# Fitting a nanobody to a bacterial toxin

A proline sits at the end of an exposed strand on the target, a bacterial toxin. The starting nanobody, 119 residues long, lays a CDR2 ring against it and hydrogen-bonds to its backbone through CDR3. Nearby, CDR2, CDR3 and a framework leucine cover a hydrophobic patch between that strand and the toxin's last helix. All structures and binding effects here are model predictions, and experiments might show otherwise.

Target sequence: MIFEYDPDKNNTNKVKHGIDFEEAKLLWCDPMRLEIPAKNTDEPRFLVIGLIDEKHWSAVVTYRNKNIRIISVRRARKEEVGLYESI

Starting nanobody: QLQLVESGGGLVQPGGSLRLSCEASGFSLSGLSPGWYRQAPGKQRELVAFIDYAGRTRYADSVKGRFTISRDNAKNTVYLQMNSLRPEDTAIYYCAAYIYSSGRLAAYWGKGTPVTVSS

This is the structural model for those sequences.
Amino acid sequence: MIFEYDPDKNNTNKVKHGIDFEEAKLLWCDPMRLEIPAKNTDEPRFLVIGLIDEKHWSAVVTYRNKNIRIISVRRARKEEVGLYESI
Amino acid sequence: QLQLVESGGGLVQPGGSLRLSCEASGFSLSGLSPGWYRQAPGKQRELVAFIDYAGRTRYADSVKGRFTISRDNAKNTVYLQMNSLRPEDTAIYYCAAYIYSSGRLAAYWGKGTPVTVSS
Repeated sequence: MIFEYDPDKNNTNKVKHGIDFEEAKLLWCDPMRLEIPAKNTDEPRFLVIGLIDEKHWSAVVTYRNKNIRIISVRRARKEEVGLYESI
Repeated sequence: QLQLVESGGGLVQPGGSLRLSCEASGFSLSGLSPGWYRQAPGKQRELVAFIDYAGRTRYADSVKGRFTISRDNAKNTVYLQMNSLRPEDTAIYYCAAYIYSSGRLAAYWGKGTPVTVSS
């Protein structure tokens, strides 16, 4: 897996949400992670819901030539946790 | 407008099989993550089966090994094959599809198709 991201967004995300995009790579180590399509008009985006160290996180990503571009990451919302846990 | 229409429900004896269909209109199912839910009288609605965008399937423990979710993108349809049916599978079965929109997880629901498993 090859990841990309904007370094400035990486720093802003760490300050705002308590996780940077390097740490967020661990989300792809969760084999139970969910990928939900996001509504958009340009580049297709996805919400990825999963666990990192017993906490649920949600990342917005896009795929570029098999690369994963991380756009943002935050703690999963209640409804997102609910979907993840419903199985 | 997105619409989900379930079909294939009915009355069946224990041990029987049914195949539920859910046809989408207004949107492509390939742009959504569909699932099947059920609600028995007096009970809360529960997830039965789910398929995410990557094609990963998830099942409730009560149906694993008996039910199979699948999709046919050419027909814009998601299916639930239900085998070895039991009386406790009696419920109204709903098709749902998930999408992330405007910072929120949204779900679209069908009207439901009743399934009765009885001797």

Numbering runs sequentially along each chain rather than by an antibody scheme. Each step makes one or more swaps in the parent, the best nanobody so far.

Step 1. S101E puts an acid in CDR3, replacing a serine that rests against target K39. Predicted affinity increases, and this design becomes the parent. The glutamate keeps the packing and adds a salt bridge to K39. Pairing with this loop lysine probably explains the gain, at least in this parent.

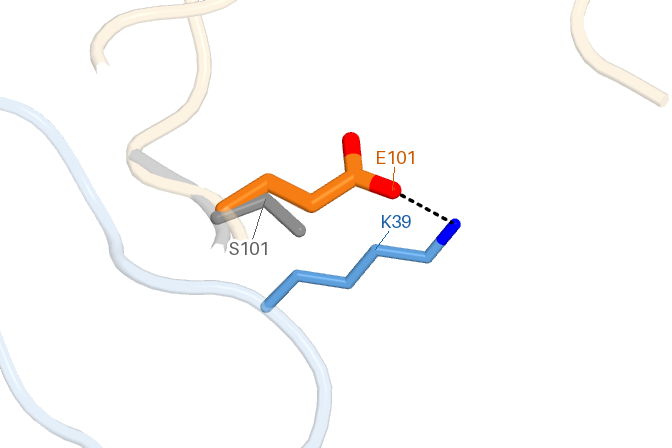
S101E beside target K39, with the old side chain gray, the new one orange and the target blue. Dashes in these pictures mark polar contacts in a single prediction; the description keeps to bonds found in a majority of the models.

Step 2. G31D changes a CDR1 glycine that grazes target P37. It comes with R56S in CDR2, where the arginine forms a salt bridge with target E35 and lies against the like-charged target R33, bonding to its backbone. Predicted affinity holds about level, so the parent stays. Binder D31 remains peripheral, and S56 makes no lasting contact. Relief from repulsion may offset the lost bonds.

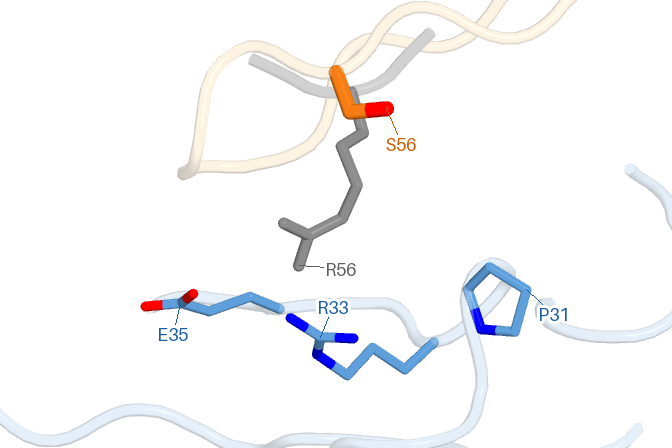
R56S with target P31, R33 and E35.

Step 3. S33A, Y100F and A106V come together. In CDR1, S33 bonds to the backbone of target E35. In CDR3, A106 has no stable contact, while Y100 pairs backbones with target P37 and K39, packs against target A38, L47 and V60, and hydrogen-bonds to target R74. Predicted affinity increases, and all three swaps carry forward. Binder A33 trades its hydrogen bond for packing against target I36, F100 loses only the R74 bond, and V106 stays clear. A better nonpolar fit is plausible, but the credit cannot be divided here.

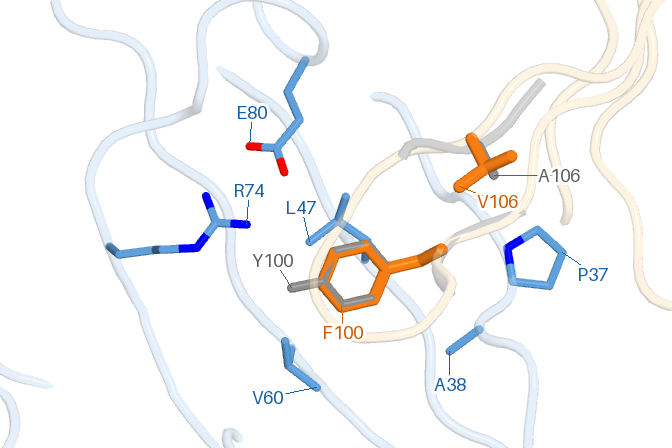
Y100F and A106V with target P37, A38, L47, V60, R74 and E80.

Step 4. Y53F is paired with R104E. In CDR2, Y53 pairs backbones with target E35 and packs against E35, P37 and F46. In CDR3, R104 forms a salt bridge with target E79 while leaning on the positive target R77. There is little change in predicted affinity, and neither swap is kept. Binder F53 preserves the tyrosine's contacts. E104 only brushes target R77, which gains a bond from the backbone of binder G103, and binder L105 leaves target E79. Losing both an attraction and a repulsion may be an even trade.

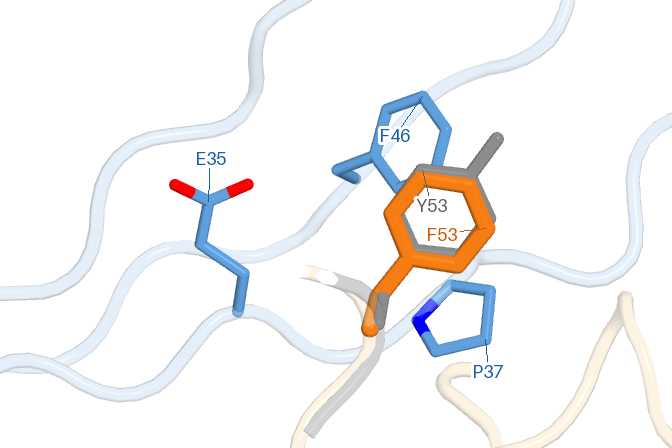
Y53F with target E35, P37 and F46.

Step 5. G31P replaces the glycine skirting target P37, and Y98W enlarges a CDR3 ring lying on target L83. Predicted affinity decreases sharply, so the parent stands. Both new residues touch what their predecessors did, leaving the loss unexplained by contacts. Proline might restrict a backbone that needs glycine's freedom, although this step cannot separate the two swaps.

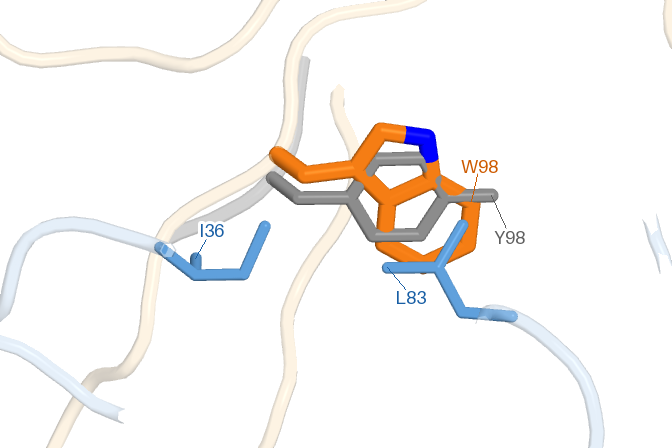
Y98W with target I36 and L83.

Step 6. Y53H alters the ring over target E35, P37 and F46, while I99G removes a CDR3 side chain packed against target A38 and K39. The pair decreases predicted affinity and is dropped. Binder H53 retains its backbone bond but stops packing against E35, and G99 merely skims target I36 and P37. Lost packing and a floppier CDR3 could both contribute.

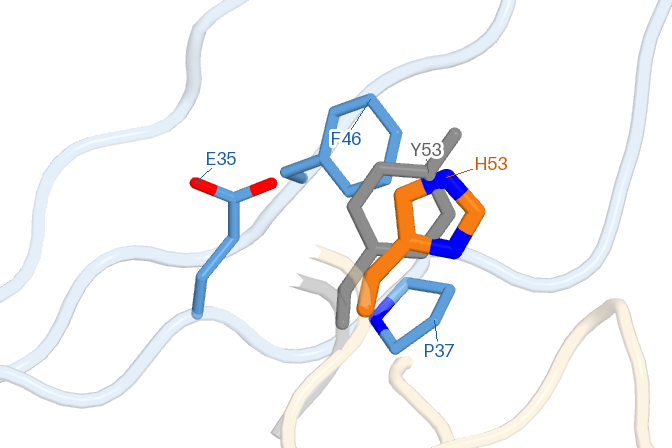
Y53H with target E35, P37 and F46.

Step 7. Y53F again removes the hydroxyl from the ring on target E35, P37 and F46, now alongside A107V, at a CDR3 position with no persistent target contact. Predicted affinity increases, making this the new parent. The contacts offer no explanation, since they are unchanged at both positions. Valine may help shape the base of CDR3, but its effect is not isolated.

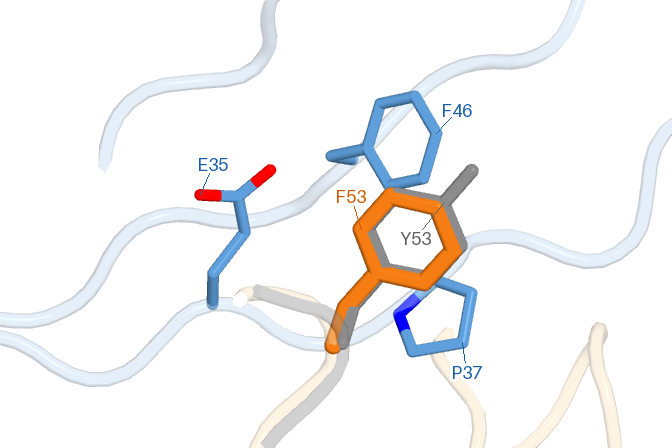
Y53F against target E35, P37 and F46.

Step 8. F50Y adds a hydroxyl to the CDR2 ring nestled among target L34, I36 and L83. The result is a large decrease in predicted affinity, and the parent is retained. The tyrosine leaves all three partners for target I87. Binder D52 also loses its hold on target E35, as does binder L47 on target S86. This hydrophobic patch probably cannot accommodate a hydroxyl, so the ring shifts and disturbs its neighbours.

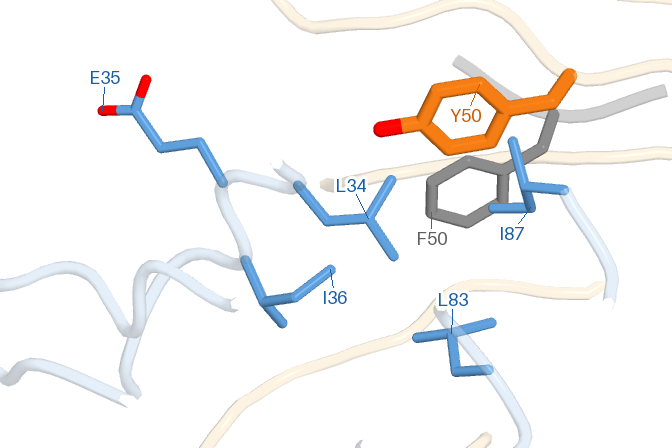
F50Y with target L34, E35, I36, L83 and I87.

Step 9. R56Q neutralizes the arginine that lies along target R33 and bonds to its backbone. With predicted affinity essentially unchanged, the swap is set aside. Glutamine keeps the bond and sheds both the repulsion and the packing, while binder R58 loses contacts with target L34 and Y84. As in step 2, the benefits and costs of R56 appear to balance.

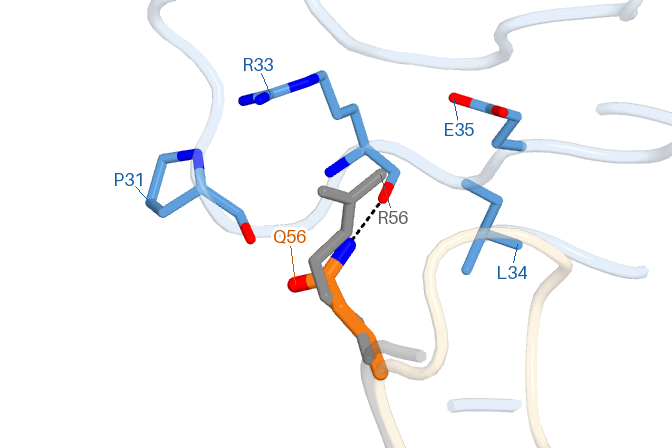
R56Q with target P31, R33, L34 and E35.

Step 10. Y98W, at the ring on target L83, is combined with E101R, which reverses the charge paired with target K39. Predicted affinity decreases, and both are discarded. Binder W98 still meets L83, and R101 touches K39 without a salt bridge. Elsewhere, binder I99 loses target A38, and the contacts of binder F50 and R58 shift. A positive charge beside the lysine is a likely cost, though tryptophan may share the blame.

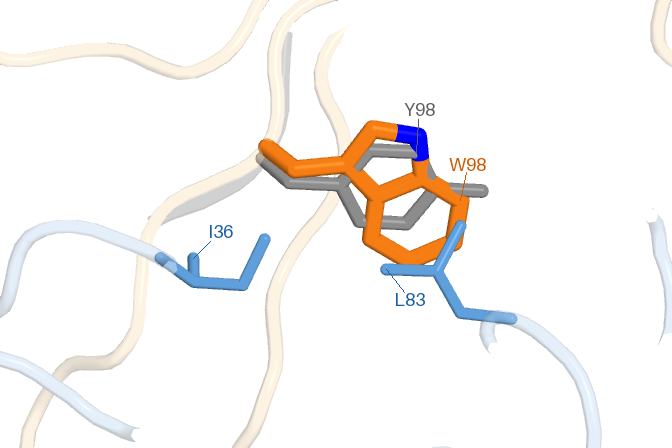
Y98W beside target I36 and L83.

Step 11. L32E puts a charge in place of a CDR1 leucine that hardly reaches target P37. Predicted affinity decreases steeply, so leucine stays. The glutamate is just as marginal at the interface, and small shifts at binder R58 and R104 do not readily explain such a loss. The leucine may support CDR1 from within, where a carboxylate would be costly to bury.

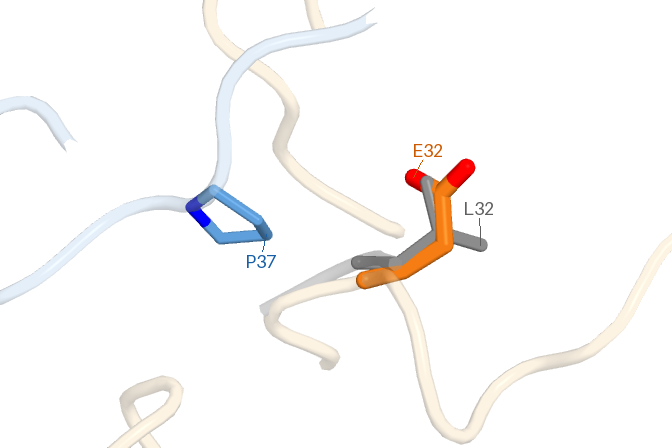
L32E with target P37.

Step 12. F53V substitutes a small branched side chain for the ring on target E35, P37 and F46. Predicted affinity is about the same, and the parent keeps phenylalanine. Valine reaches all three residues and preserves the backbone bond, although binder I99 slips off target A38. An aromatic ring therefore seems optional here.

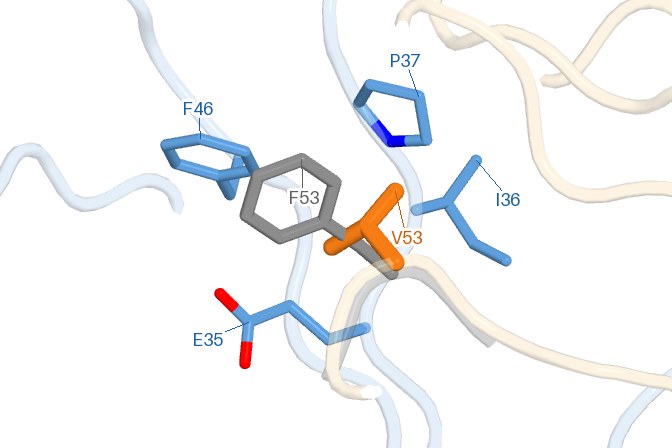
F53V with target E35, I36, P37 and F46.

Step 13. A33L, R56K and I99F alter all three CDRs. In the parent, A33 lightly touches target E35, I36 and P37, R56 holds target R33, and I99 packs against target A38 and K39. Together the swaps decrease predicted affinity, and none is kept. Binder L33 gains no firm packing, K56 bonds to the backbone of target P31, and F99 retains only K39. Binder F50 loses target I36, and binder D52 loses target E35. Despite new contacts elsewhere, the added bulk may push CDR2 off the strand.

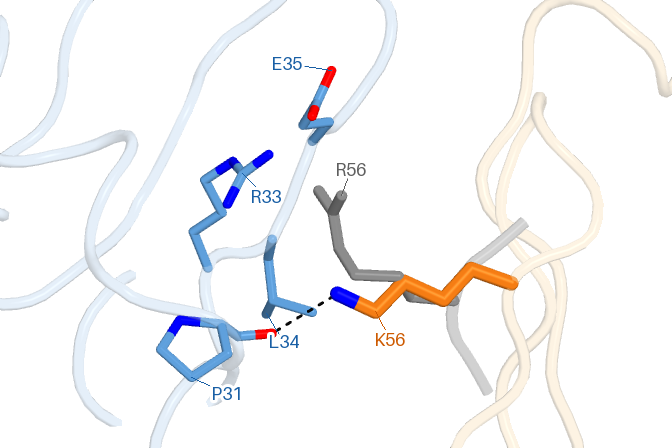
R56K with target P31, R33, L34 and E35.

Step 14. F53Y and E101S restore two starting residues, replacing the ring on target E35, P37 and F46 and the acid paired with target K39. No clear change in predicted affinity follows, and the parent stands. Binder Y53 makes the same contacts, while S101 touches K39 without the salt bridge. That bridge thus seems less important in this setting than step 1 suggests.

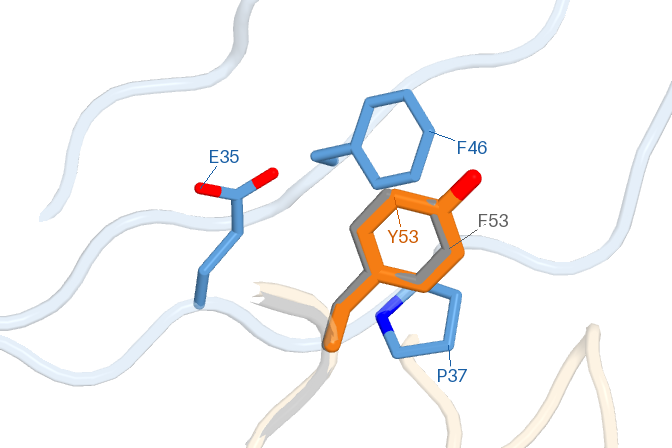
F53Y with target E35, P37 and F46.

Step 15. F100Y returns a hydroxyl to the ring packed against target A38, L47 and V60. Predicted affinity stays roughly where it is, so F100 remains. Tyrosine keeps the packing and backbone pairing and regains the bond to target R74, while binder R56 and R58 lose some contacts. Either ring appears to serve, which hints that the gain in step 3 owes more to S33A or A106V.

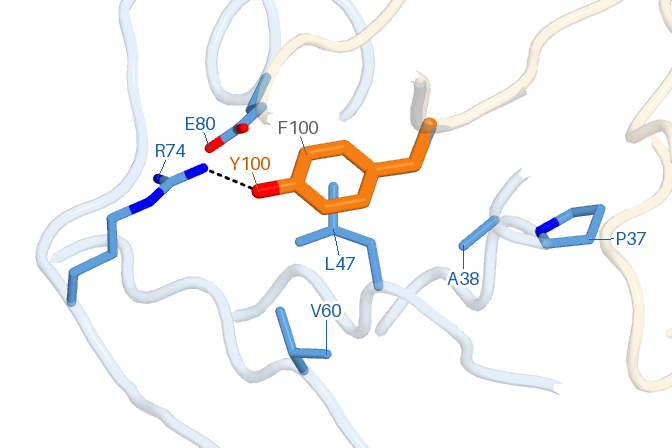
F100Y with target P37, A38, L47, V60, R74 and E80.

Step 16. G31V changes the glycine near target P37, and R58G removes a CDR2 arginine that bonds to the backbones of target M32, Y84 and I87 and packs against M32, L34 and I87. Predicted affinity decreases greatly, and the pair is rejected. Binder V31 still only grazes P37, G58 scarcely reaches I87, and R56 loses its bond to target R33. Losing the arginine's network is a likely cause, but valine might also strain CDR1.

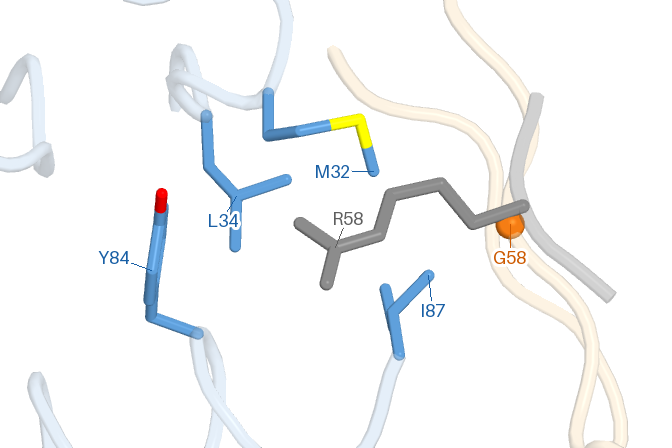
R58G with target M32, L34, Y84 and I87.

Step 17. S28A changes a CDR1 serine with no regular target contact, R56S shortens the arginine on target R33, and Y98W enlarges the ring on target L83. Predicted affinity barely moves, leaving the parent in place. Binder A28 and S56 have no lasting contacts, and W98 still rests on L83. Tryptophan seems tolerable, which points toward G31P and E101R as the main costs in steps 5 and 10.

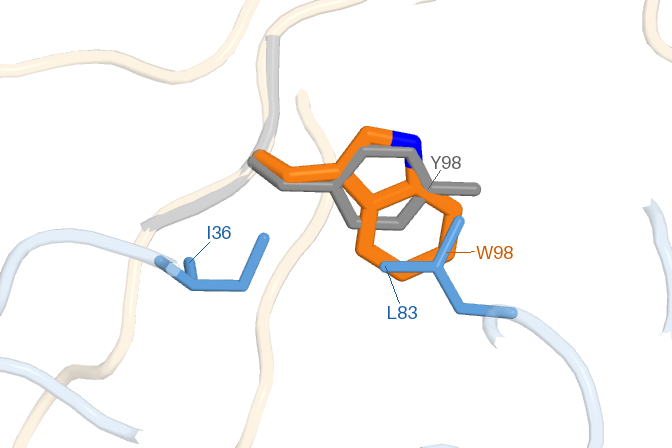
Y98W near target I36 and L83.

The best design overall comes from step 7 and carries S33A, Y53F, Y100F, S101E, A106V and A107V. Its predicted affinity is far higher than that of the starting nanobody, and its interface is modelled with confidence.

Final nanobody: QLQLVESGGGLVQPGGSLRLSCEASGFSLSGLAPGWYRQAPGKQRELVAFIDFAGRTRYADSVKGRFTISRDNAKNTVYLQMNSLRPEDTAIYYCAAYIFESGRLVVYWGKGTPVTVSS

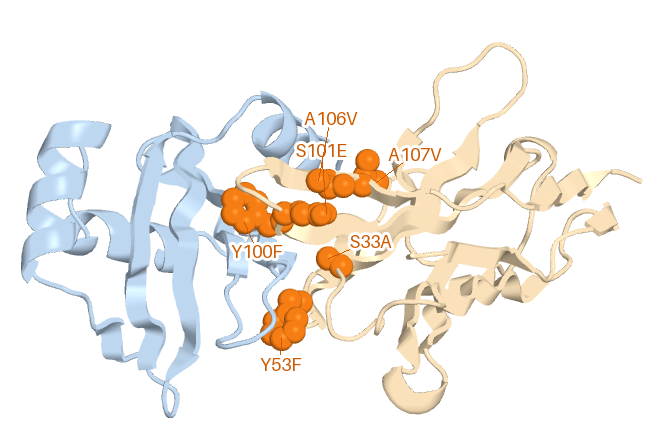
The final complex, with the target pale blue, the binder pale orange and side chains that differ from the start as orange spheres.

The predictions favor a binder that pairs with the toxin's exposed backbone and covers the hydrophobic surface beside it. Binder positions 53 and 100 supply the backbone pairing, with target E35 and with target P37 and K39 respectively. Position 53 accepts phenylalanine, valine or apparently tyrosine, and position 100 takes phenylalanine or tyrosine. Position 50 is stricter, favoring phenylalanine over tyrosine against target L34, I36 and L83. Binder L47, L105 and an aromatic residue at 98 cover the last helix.

Less certainly, because the evidence comes from combined swaps, the predictions favor binder R58 reaching several target backbone groups, I99 on target A38 and K39, a small residue at 33, and valines at 106 and 107. An acid at 101 can help opposite target K39 but seems dispensable, and position 56 is forgiving. The binder changes to avoid are a hydroxyl on F50 and an acid in place of L32, and probably also proline at 31, glycine at 58 or 99, and a positive charge at 101. A residue that hardly meets the toxin can still matter greatly to predicted affinity, perhaps by holding a binding loop in shape.